# Side-chain substitutions in a minibinder for a MerR-type protein

The target is an HTH merR-type domain-containing protein from Bacillota.

Target sequence: MKQYKPKEFSEMLLNVSVKTLRRWDNQGVLPAYQNPKGRRYYTEEQYKEYMGMKEELVQDLISIIHVFSCRIYELRKYKKKMSEDGDL

Starting minibinder sequence: SEKAKRRAEIEKLIPELEATNAEGIALVKDFLDDLAAHGIKRLSLSTLMGYSKKFGKAKKALNELAAQQNALFAQ

Predicted starting complex, target first:
């Protein structure tokens, strides 16, 4: 089981500082483990969790794209039907 | 009259839906450009959460306007 010090882990995540890791630990976003001496460390499983969170957000964002690309066509259909009915 | 008011409400909703959807499309372009330029590894979680918040707002606004349109049309 591989363990990383905060600086090592921040370098693995790219564009994430040790200060940011400490903030995320305090907020519970990505809590650090502590060894018996009270020093913070992170695990390979937490790296996968971080990357999985990013991958999930990307997939969510991709799925939302469909909503925007199709809505205008459906809206124009409703507008046309409204004009044809005259009464609504 | 009630029919004229209902028609006016629907006619007002259409440009709002179009504008809201256009804002969503612009966000999509920004996101895809960032993803192409950096890749998922170099995009921070904070940046992705920012996009998620903006997309969520735009989707919510669009869904609320669409629900108003559907309710008026169903009558």
């Amino acid at each position: 089981m591989k363990q990383y010090k905060p600086k090592e882990f921040s370098e693995m995540l790219l564009n994430v500082s040790v200060k940011t890791l400490r903030r995320w630990d305090n907020q519970g976003v990505l809590p650090a483990y502590q060894n018996p001496k009270g020093r913070r460390y992170y695990t390979e499983e937490q790296y996968k969790e971080y990357m999985g969170m990013k991958e999930e957000l990307v997939q969510d964002l991709i799925s939302i794209i469909h909503v925007f690309s199709c809505r205008i066509y459906e809206l124009r259909k409703y507008k046309k039907k409204m004009s044809e009915d005259g009464d609504l | 009259s009630e029919k004229a008011k209902r028609r006016a409400e629907i006619e007002k909703l259409i440009p709002e839906l179009e504008a809201t959807n256009a804002e969503g499309i612009a966000l999509v372009k920004d996101f895809l450009d960032d993803l192409a330029a950096h890749g998922i590894k170099r995009l921070s979680l904070s940046t992705l959460m920012g996009y998620s918040k903006k997309f969520g707002k735009a989707k919510k606004a669009l869904n609320e306007l669409a629900a108003q349109q559907n309710a008026l049309f169903a009558q």

Every structure and binding effect described here is computed rather than measured.

## Design 1: Lys3Ser

The starting sequence is the first working design. Its Lys3, early in helix 1, only grazes target Asp87. The prediction suggests that Lys3Ser leaves affinity where it was.

Serine makes no lasting contact, while binder Lys59 now meets target Val67. The original lysine probably contributes little, and the substitution is not kept.

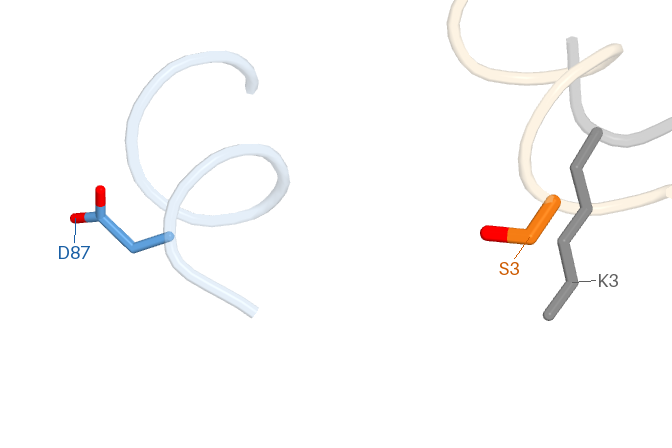
Lys3Ser near target Asp87, with the old side chain in gray, the new one in orange and the target in blue. Each close-up shows one of several predicted models, with close polar atoms joined by dashes; some don't hold up in repeat predictions, and the text doesn't count them.

## Design 2: Phe73Met

Binder Phe73, near the end of helix 2, rests against target Tyr78. Phe73Met is predicted to give a poorer binder than the working design.

Methionine still reaches that tyrosine, but binder Ile25 loses target Phe68. In this setting, a flexible chain may replace the ring's packing imperfectly. Phenylalanine stays.

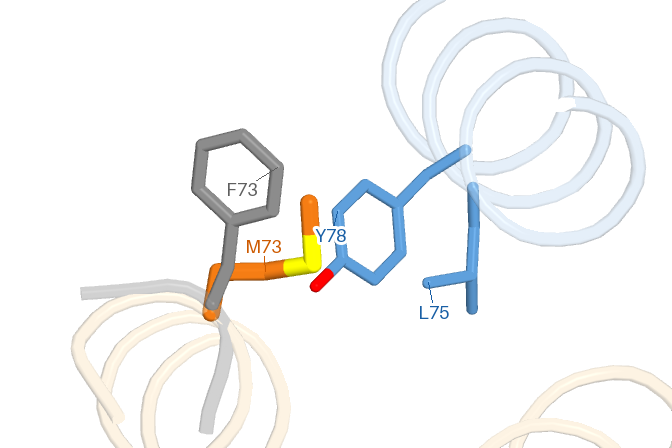
Phe73Met beside target Leu75 and Tyr78, with the old binder superimposed on the new pose.

## Design 3: Ile25Gln

In helix 1, binder Ile25 lies against target Phe68. With Ile25Gln introduced, computed affinity holds steady.

Glutamine only skims target Phe68 and Ser69, while binder Lys59 and Ala66 pick up target Val67 and Arg71, respectively. These contacts may offset the lost hydrophobic packing. The working design is unchanged.

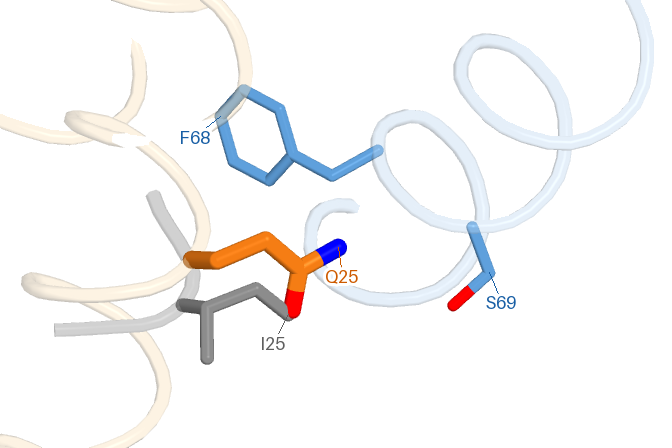
Ile25Gln with target Phe68 and Ser69.

## Design 4: Lys3Asn/Ala58Met

Binder Lys3 brushes target Asp87, and binder Ala58, in helix 2, sits against target Phe68. Carrying Lys3Asn/Ala58Met, the binder is expected to bind less well than the working design.

No reliable pose emerges, so contacts cannot explain the result. Methionine might crowd a space that suits alanine, but neither substitution is tested alone. Both are dropped.

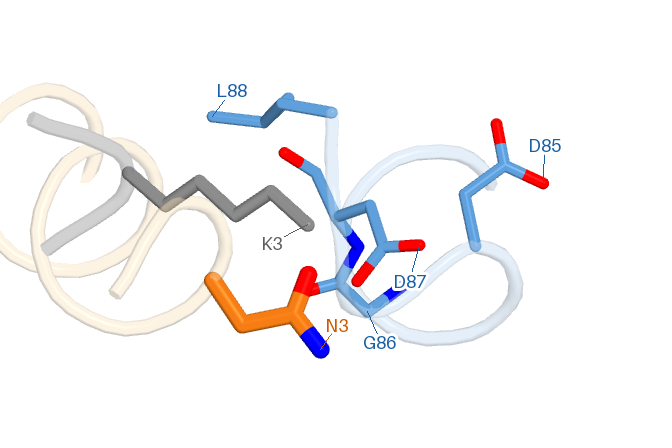
Lys3Asn, overlaid on the earlier design's pose, near target Asp85, Gly86, Asp87 and Leu88.

## Design 5: Arg7Met/Val28Thr

Along binder helix 1, Arg7 contacts target Met82 and Val28 contacts target Ile65. The binding prediction for Arg7Met/Val28Thr is a loss.

The model cannot place this binder with confidence. One substitution removes a charge and the other puts a hydroxyl beside a hydrophobic residue, but their effects cannot be separated. Neither is kept.

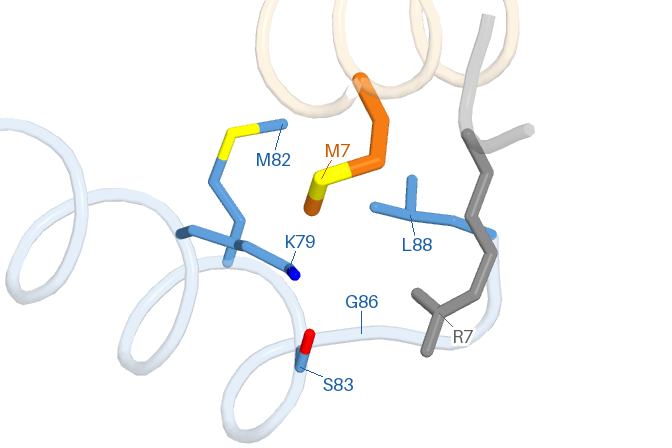
Arg7Met with target Lys79, Met82, Ser83, Gly86 and Leu88.

## Design 6: Gln69Ile

Binder Gln69, in helix 2, leans on target Tyr78. It would seem that Gln69Ile leaves predicted affinity much higher.

Isoleucine meets the same ring, and its hydrocarbon surface probably suits it better than a polar amide, which is costly to bury. Elsewhere, binder Arg7 gains a hydrogen bond to the backbone of target Met82, and binder Leu17 and Lys59 reach target Tyr78 and Val67, respectively. Binder Ile25 and Phe55 lose target Phe68. This becomes the working design.

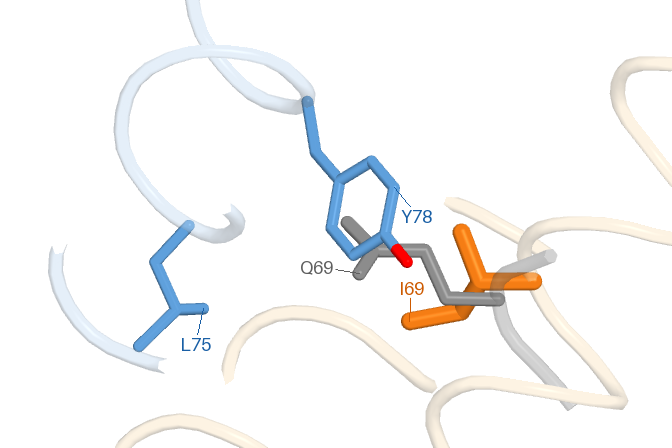
Gln69Ile beside target Leu75 and Tyr78.

## Design 7: Val28Ser/Phe55Met

Binder Val28, in helix 1, now touches target Ile65 and Phe68, while binder Phe55, in helix 2, touches target Leu61 and Ile64. Val28Ser/Phe55Met is modelled as a better binder than the working design.

Serine retains target Ile65, and methionine spans target Leu61, Ile64, Ile65 and Phe68. Binder Phe31, Leu45 and Lys59 gain target Val58, Trp24 and Ile64, respectively, while binder Leu62 loses target Arg71. A smaller residue paired with a flexible one may fit this hydrophobic stretch more closely, though neither can take the credit alone. Both are carried forward.

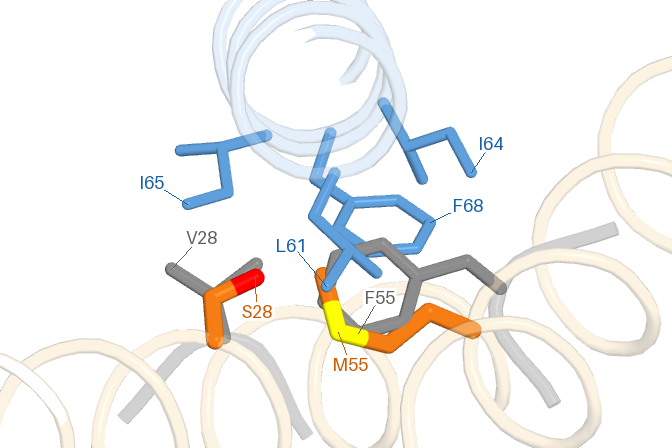
Val28Ser/Phe55Met with target Leu61, Ile64, Ile65 and Phe68.

## Design 8: Ser46Asp

Near the start of helix 2, binder Ser46 scarcely reaches target Trp24. With Ser46Asp introduced, modelled affinity rises.

Aspartate forms a salt bridge with target Arg23, and both hydrogen-bonds to and rests against target Trp24. The likely reason for the gain is that a carboxylate complements both arginine's positive charge and tryptophan's ring NH. The substitution joins the working design.

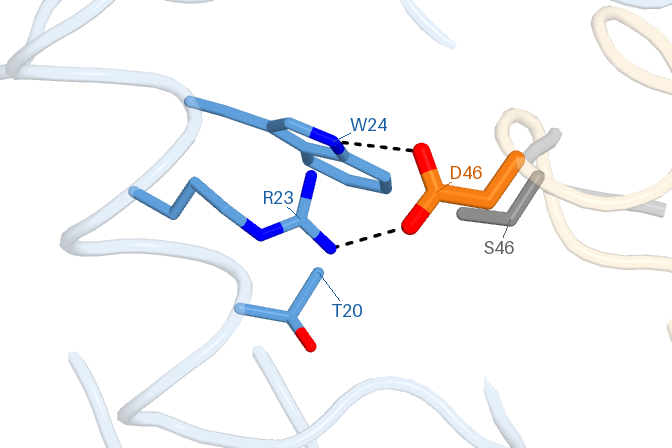
Ser46Asp with target Thr20, Arg23 and Trp24.

## Design 9: Ser44Trp

Binder Ser44, in the loop between the helices, lightly touches target Asn15, Val16, Tyr50 and Lys54. Carrying Ser44Trp, the binder is impaired in predicted binding relative to the working design.

Tryptophan merely brushes target Asn15, Thr20 and Arg23. Binder Leu35 gains target Val58, but the backbone of binder Leu45 loses its hydrogen bond to target Tyr50. The bulky ring may disturb the loop while adding little packing of its own. Serine stays.

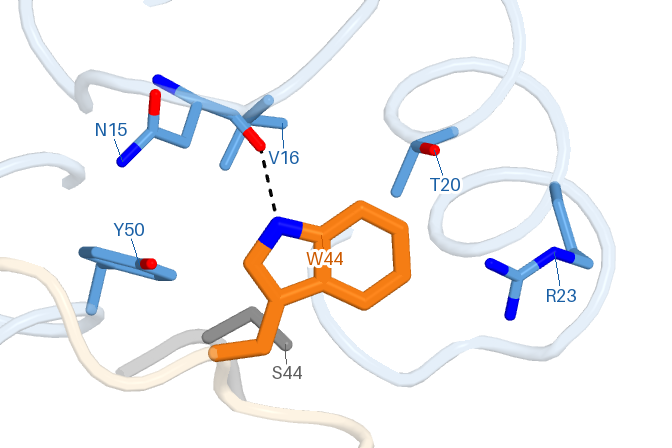
Ser44Trp among target Asn15, Val16, Thr20, Arg23 and Tyr50.

## Design 10: Ile14Tyr

In helix 1, binder Ile14 lies against target Tyr78 and Lys79. The computed verdict on Ile14Tyr is no real change in binding.

Tyrosine keeps both contacts, adds target Leu75 and hydrogen-bonds to its backbone. Binder Arg6 gains a salt bridge to target Asp85 and helix 2 adds some packing, but binder Glu18 loses its salt bridge to target Lys79. These changes may cancel out. Isoleucine is retained.

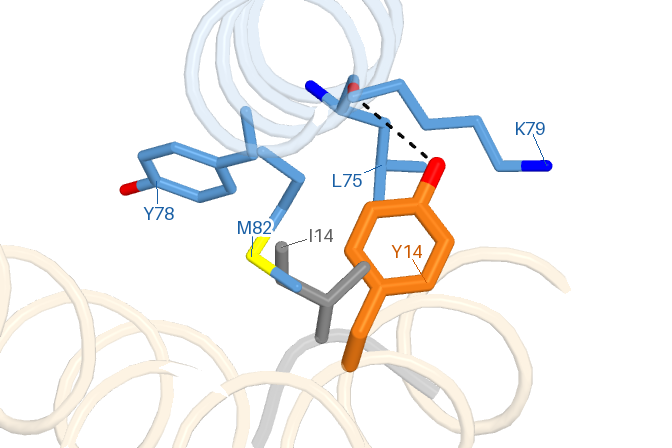
Ile14Tyr with target Leu75, Tyr78, Lys79 and Met82.

## Design 11: Leu35Tyr/Leu62Met

Binder Leu35, in helix 1, grazes target Val58, and binder Leu62, in helix 2, contacts target Phe68. Leu35Tyr/Leu62Met appears to leave predicted affinity where it was.

Tyrosine settles onto target Val58, and methionine touches target Phe68 and Arg71. Binder Leu17 and Lys59 gain target Arg71 and Phe68, respectively, while binder Asn21 stops packing against the latter. Extra contacts do not necessarily improve a prediction, and the pair is set aside.

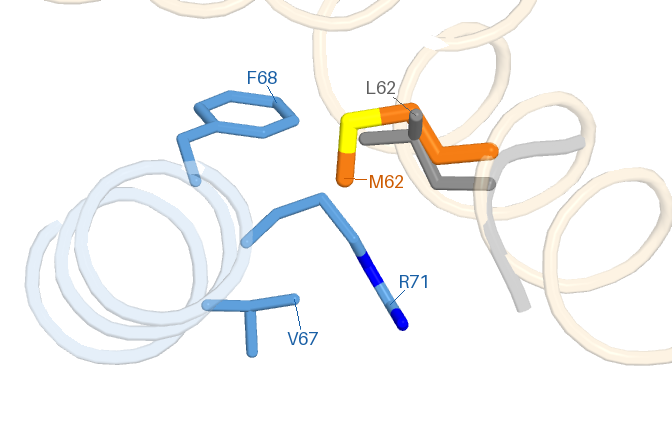
Leu62Met beside target Val67, Phe68 and Arg71.

## Design 12: Ala4Glu

Binder Ala4, early in helix 1, has no persistent contact with the target. Ala4Glu is predicted to be on par with the working design.

Glutamate finds no partner either, presumably because it lies too far from the target for its charge to matter. Alanine stays.

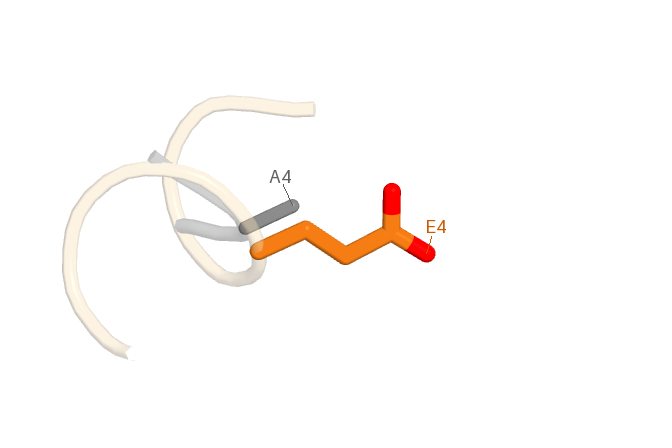
Ala4Glu, with no target residue near enough to draw.

## Design 13: Gly56Gln

Binder Gly56, in helix 2, makes only glancing contact with target Ile64. With Gly56Gln introduced, expected affinity holds steady.

Glutamine now lies against that isoleucine. It generally suits a helix better than glycine, but a polar side chain may gain little from this hydrophobic neighbor. It is not adopted.

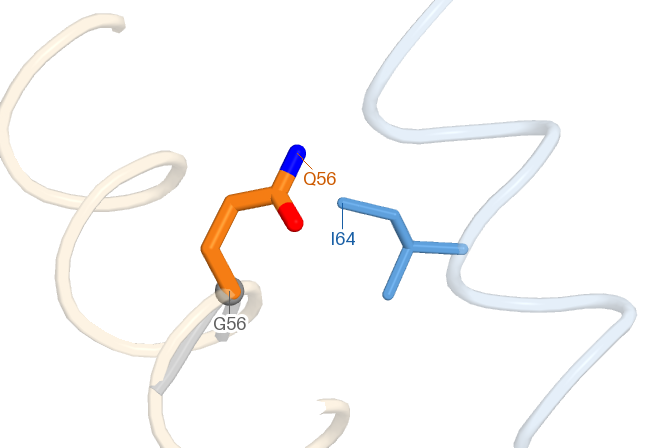
Gly56Gln next to target Ile64.

## Design 14: Leu45Val

At the start of helix 2, binder Leu45 nestles among target Trp24, Tyr50, Met53 and Lys54, with a backbone hydrogen bond to the tyrosine. Carrying Leu45Val, the binder is predicted to bind more weakly than the working design.

Valine keeps all these partners, and binder Met49 gains target Leu57, so the contacts do not explain the loss. Valine is shorter and less favorable in helices, and may fill the pocket less well. Leucine remains.

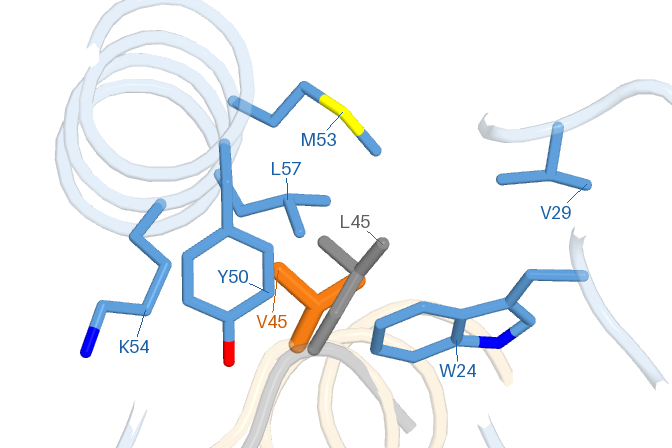
Leu45Val among target Trp24, Val29, Tyr50, Met53, Lys54 and Leu57.

## Design 15: Asn21Tyr

Binder Asn21, in helix 1, touches target Phe68 and Arg71 and hydrogen-bonds to the former's backbone. The binding prediction for Asn21Tyr is essentially no change.

Tyrosine trades these contacts for target Ile72, which binder Ile25 loses. Binder Leu62 regains target Arg71, and binder Ala66 makes a backbone hydrogen bond to target Tyr78. The exchange looks roughly even, and asparagine is kept.

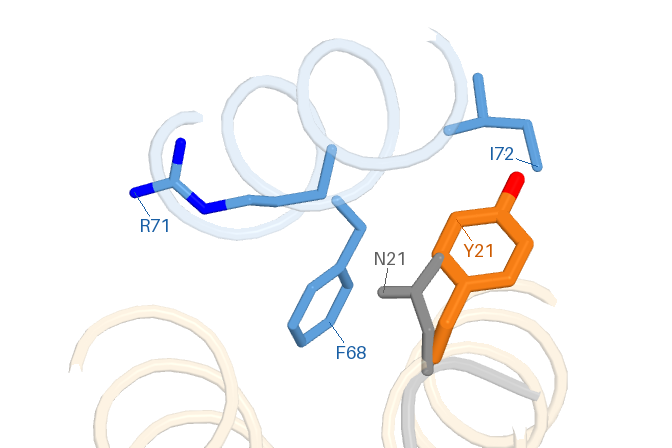
Asn21Tyr with target Phe68, Arg71 and Ile72.

## Design 16: Asn70Glu

Binder Asn70, in helix 2, rests on target Tyr78 and hydrogen-bonds to it. With Asn70Glu, the binder is expected to match the working design.

Glutamate preserves both interactions, suggesting that either an amide or a carboxylate can partner this tyrosine. The working design stands.

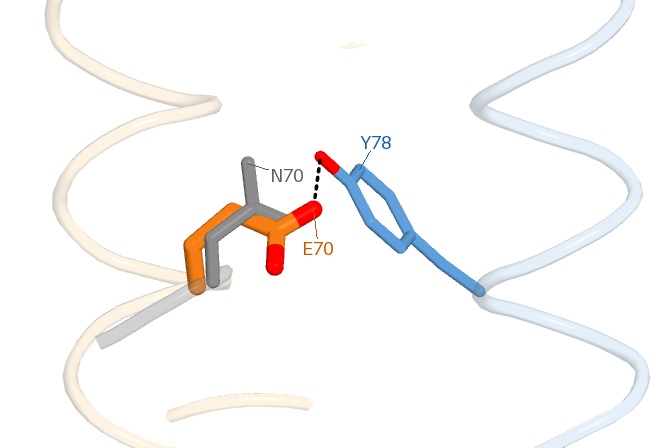
Asn70Glu beside target Tyr78.

## Design 17: Phe73Met

In the current working design, Phe73 of helix 2 contacts target Tyr78, Lys81, Met82 and Leu88. It would seem that Phe73Met leaves computed affinity about where it was.

Methionine keeps all but target Leu88. The same substitution is unfavorable in design 2, so the interface may now depend less on this ring. Phenylalanine is retained.

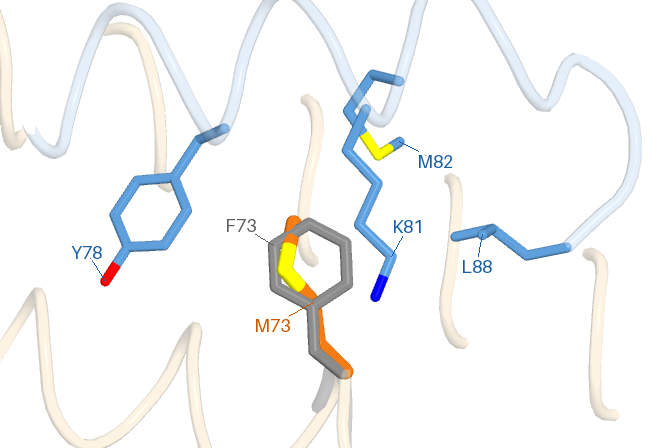
Phe73Met with target Tyr78, Lys81, Met82 and Leu88.

## Design 18: Ile40Val

In the loop, binder Ile40 touches target Lys54, Glu55 and Val58, and its backbone hydrogen-bonds to the lysine. With Ile40Val introduced, predicted affinity stays level.

Valine loses only target Glu55. The backbone bond and remaining packing probably suffice, but the substitution is not carried forward.

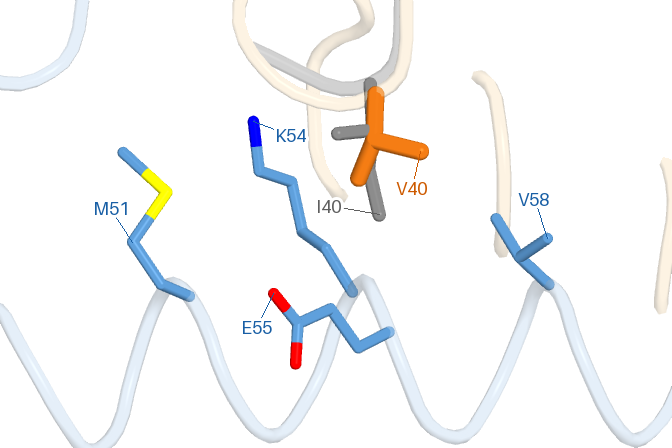
Ile40Val with target Met51, Lys54, Glu55 and Val58.

## What this target wants from a binder

The best design overall is design 8, which carries Val28Ser/Ser46Asp/Phe55Met/Gln69Ile. It is predicted to bind far better than the start, and its interface is modelled with confidence.

Final sequence: SEKAKRRAEIEKLIPELEATNAEGIALSKDFLDDLAAHGIKRLSLDTLMGYSKKMGKAKKALNELAAQINALFAQ

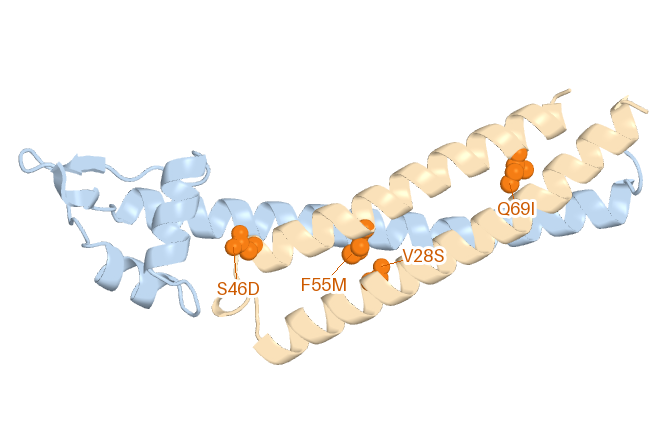
The final complex, with the target in pale blue, the binder in pale orange and the side chains that differ from the start as orange spheres.

The predictions favor hydrophobic coverage of the target's helical surface from Tyr50 to Met82. The largest gain comes from isoleucine at binder position 69, against target Tyr78. Methionine at binder position 55, paired with a small serine at 28, suits the patch around target Leu61, Ile64, Ile65 and Phe68. Binder position 45 prefers leucine to valine, and phenylalanine is the safer choice at 73, where tolerance of methionine depends on the rest of the design.

Polar groups are favored where they have specific partners, above all aspartate at binder position 46, facing target Arg23 and Trp24. Backbone hydrogen bonds from the binder's loop and Leu45 to target Asn15, Lys54 and Tyr50 also look worth preserving.

The predictions argue against tryptophan at binder position 44 and against the pairs Lys3Asn/Ala58Met and Arg7Met/Val28Thr. Larger side chains at binder positions 14, 21 and 56 bring no clear benefit, so the computed preference seems to be for matching shape and chemistry over added bulk.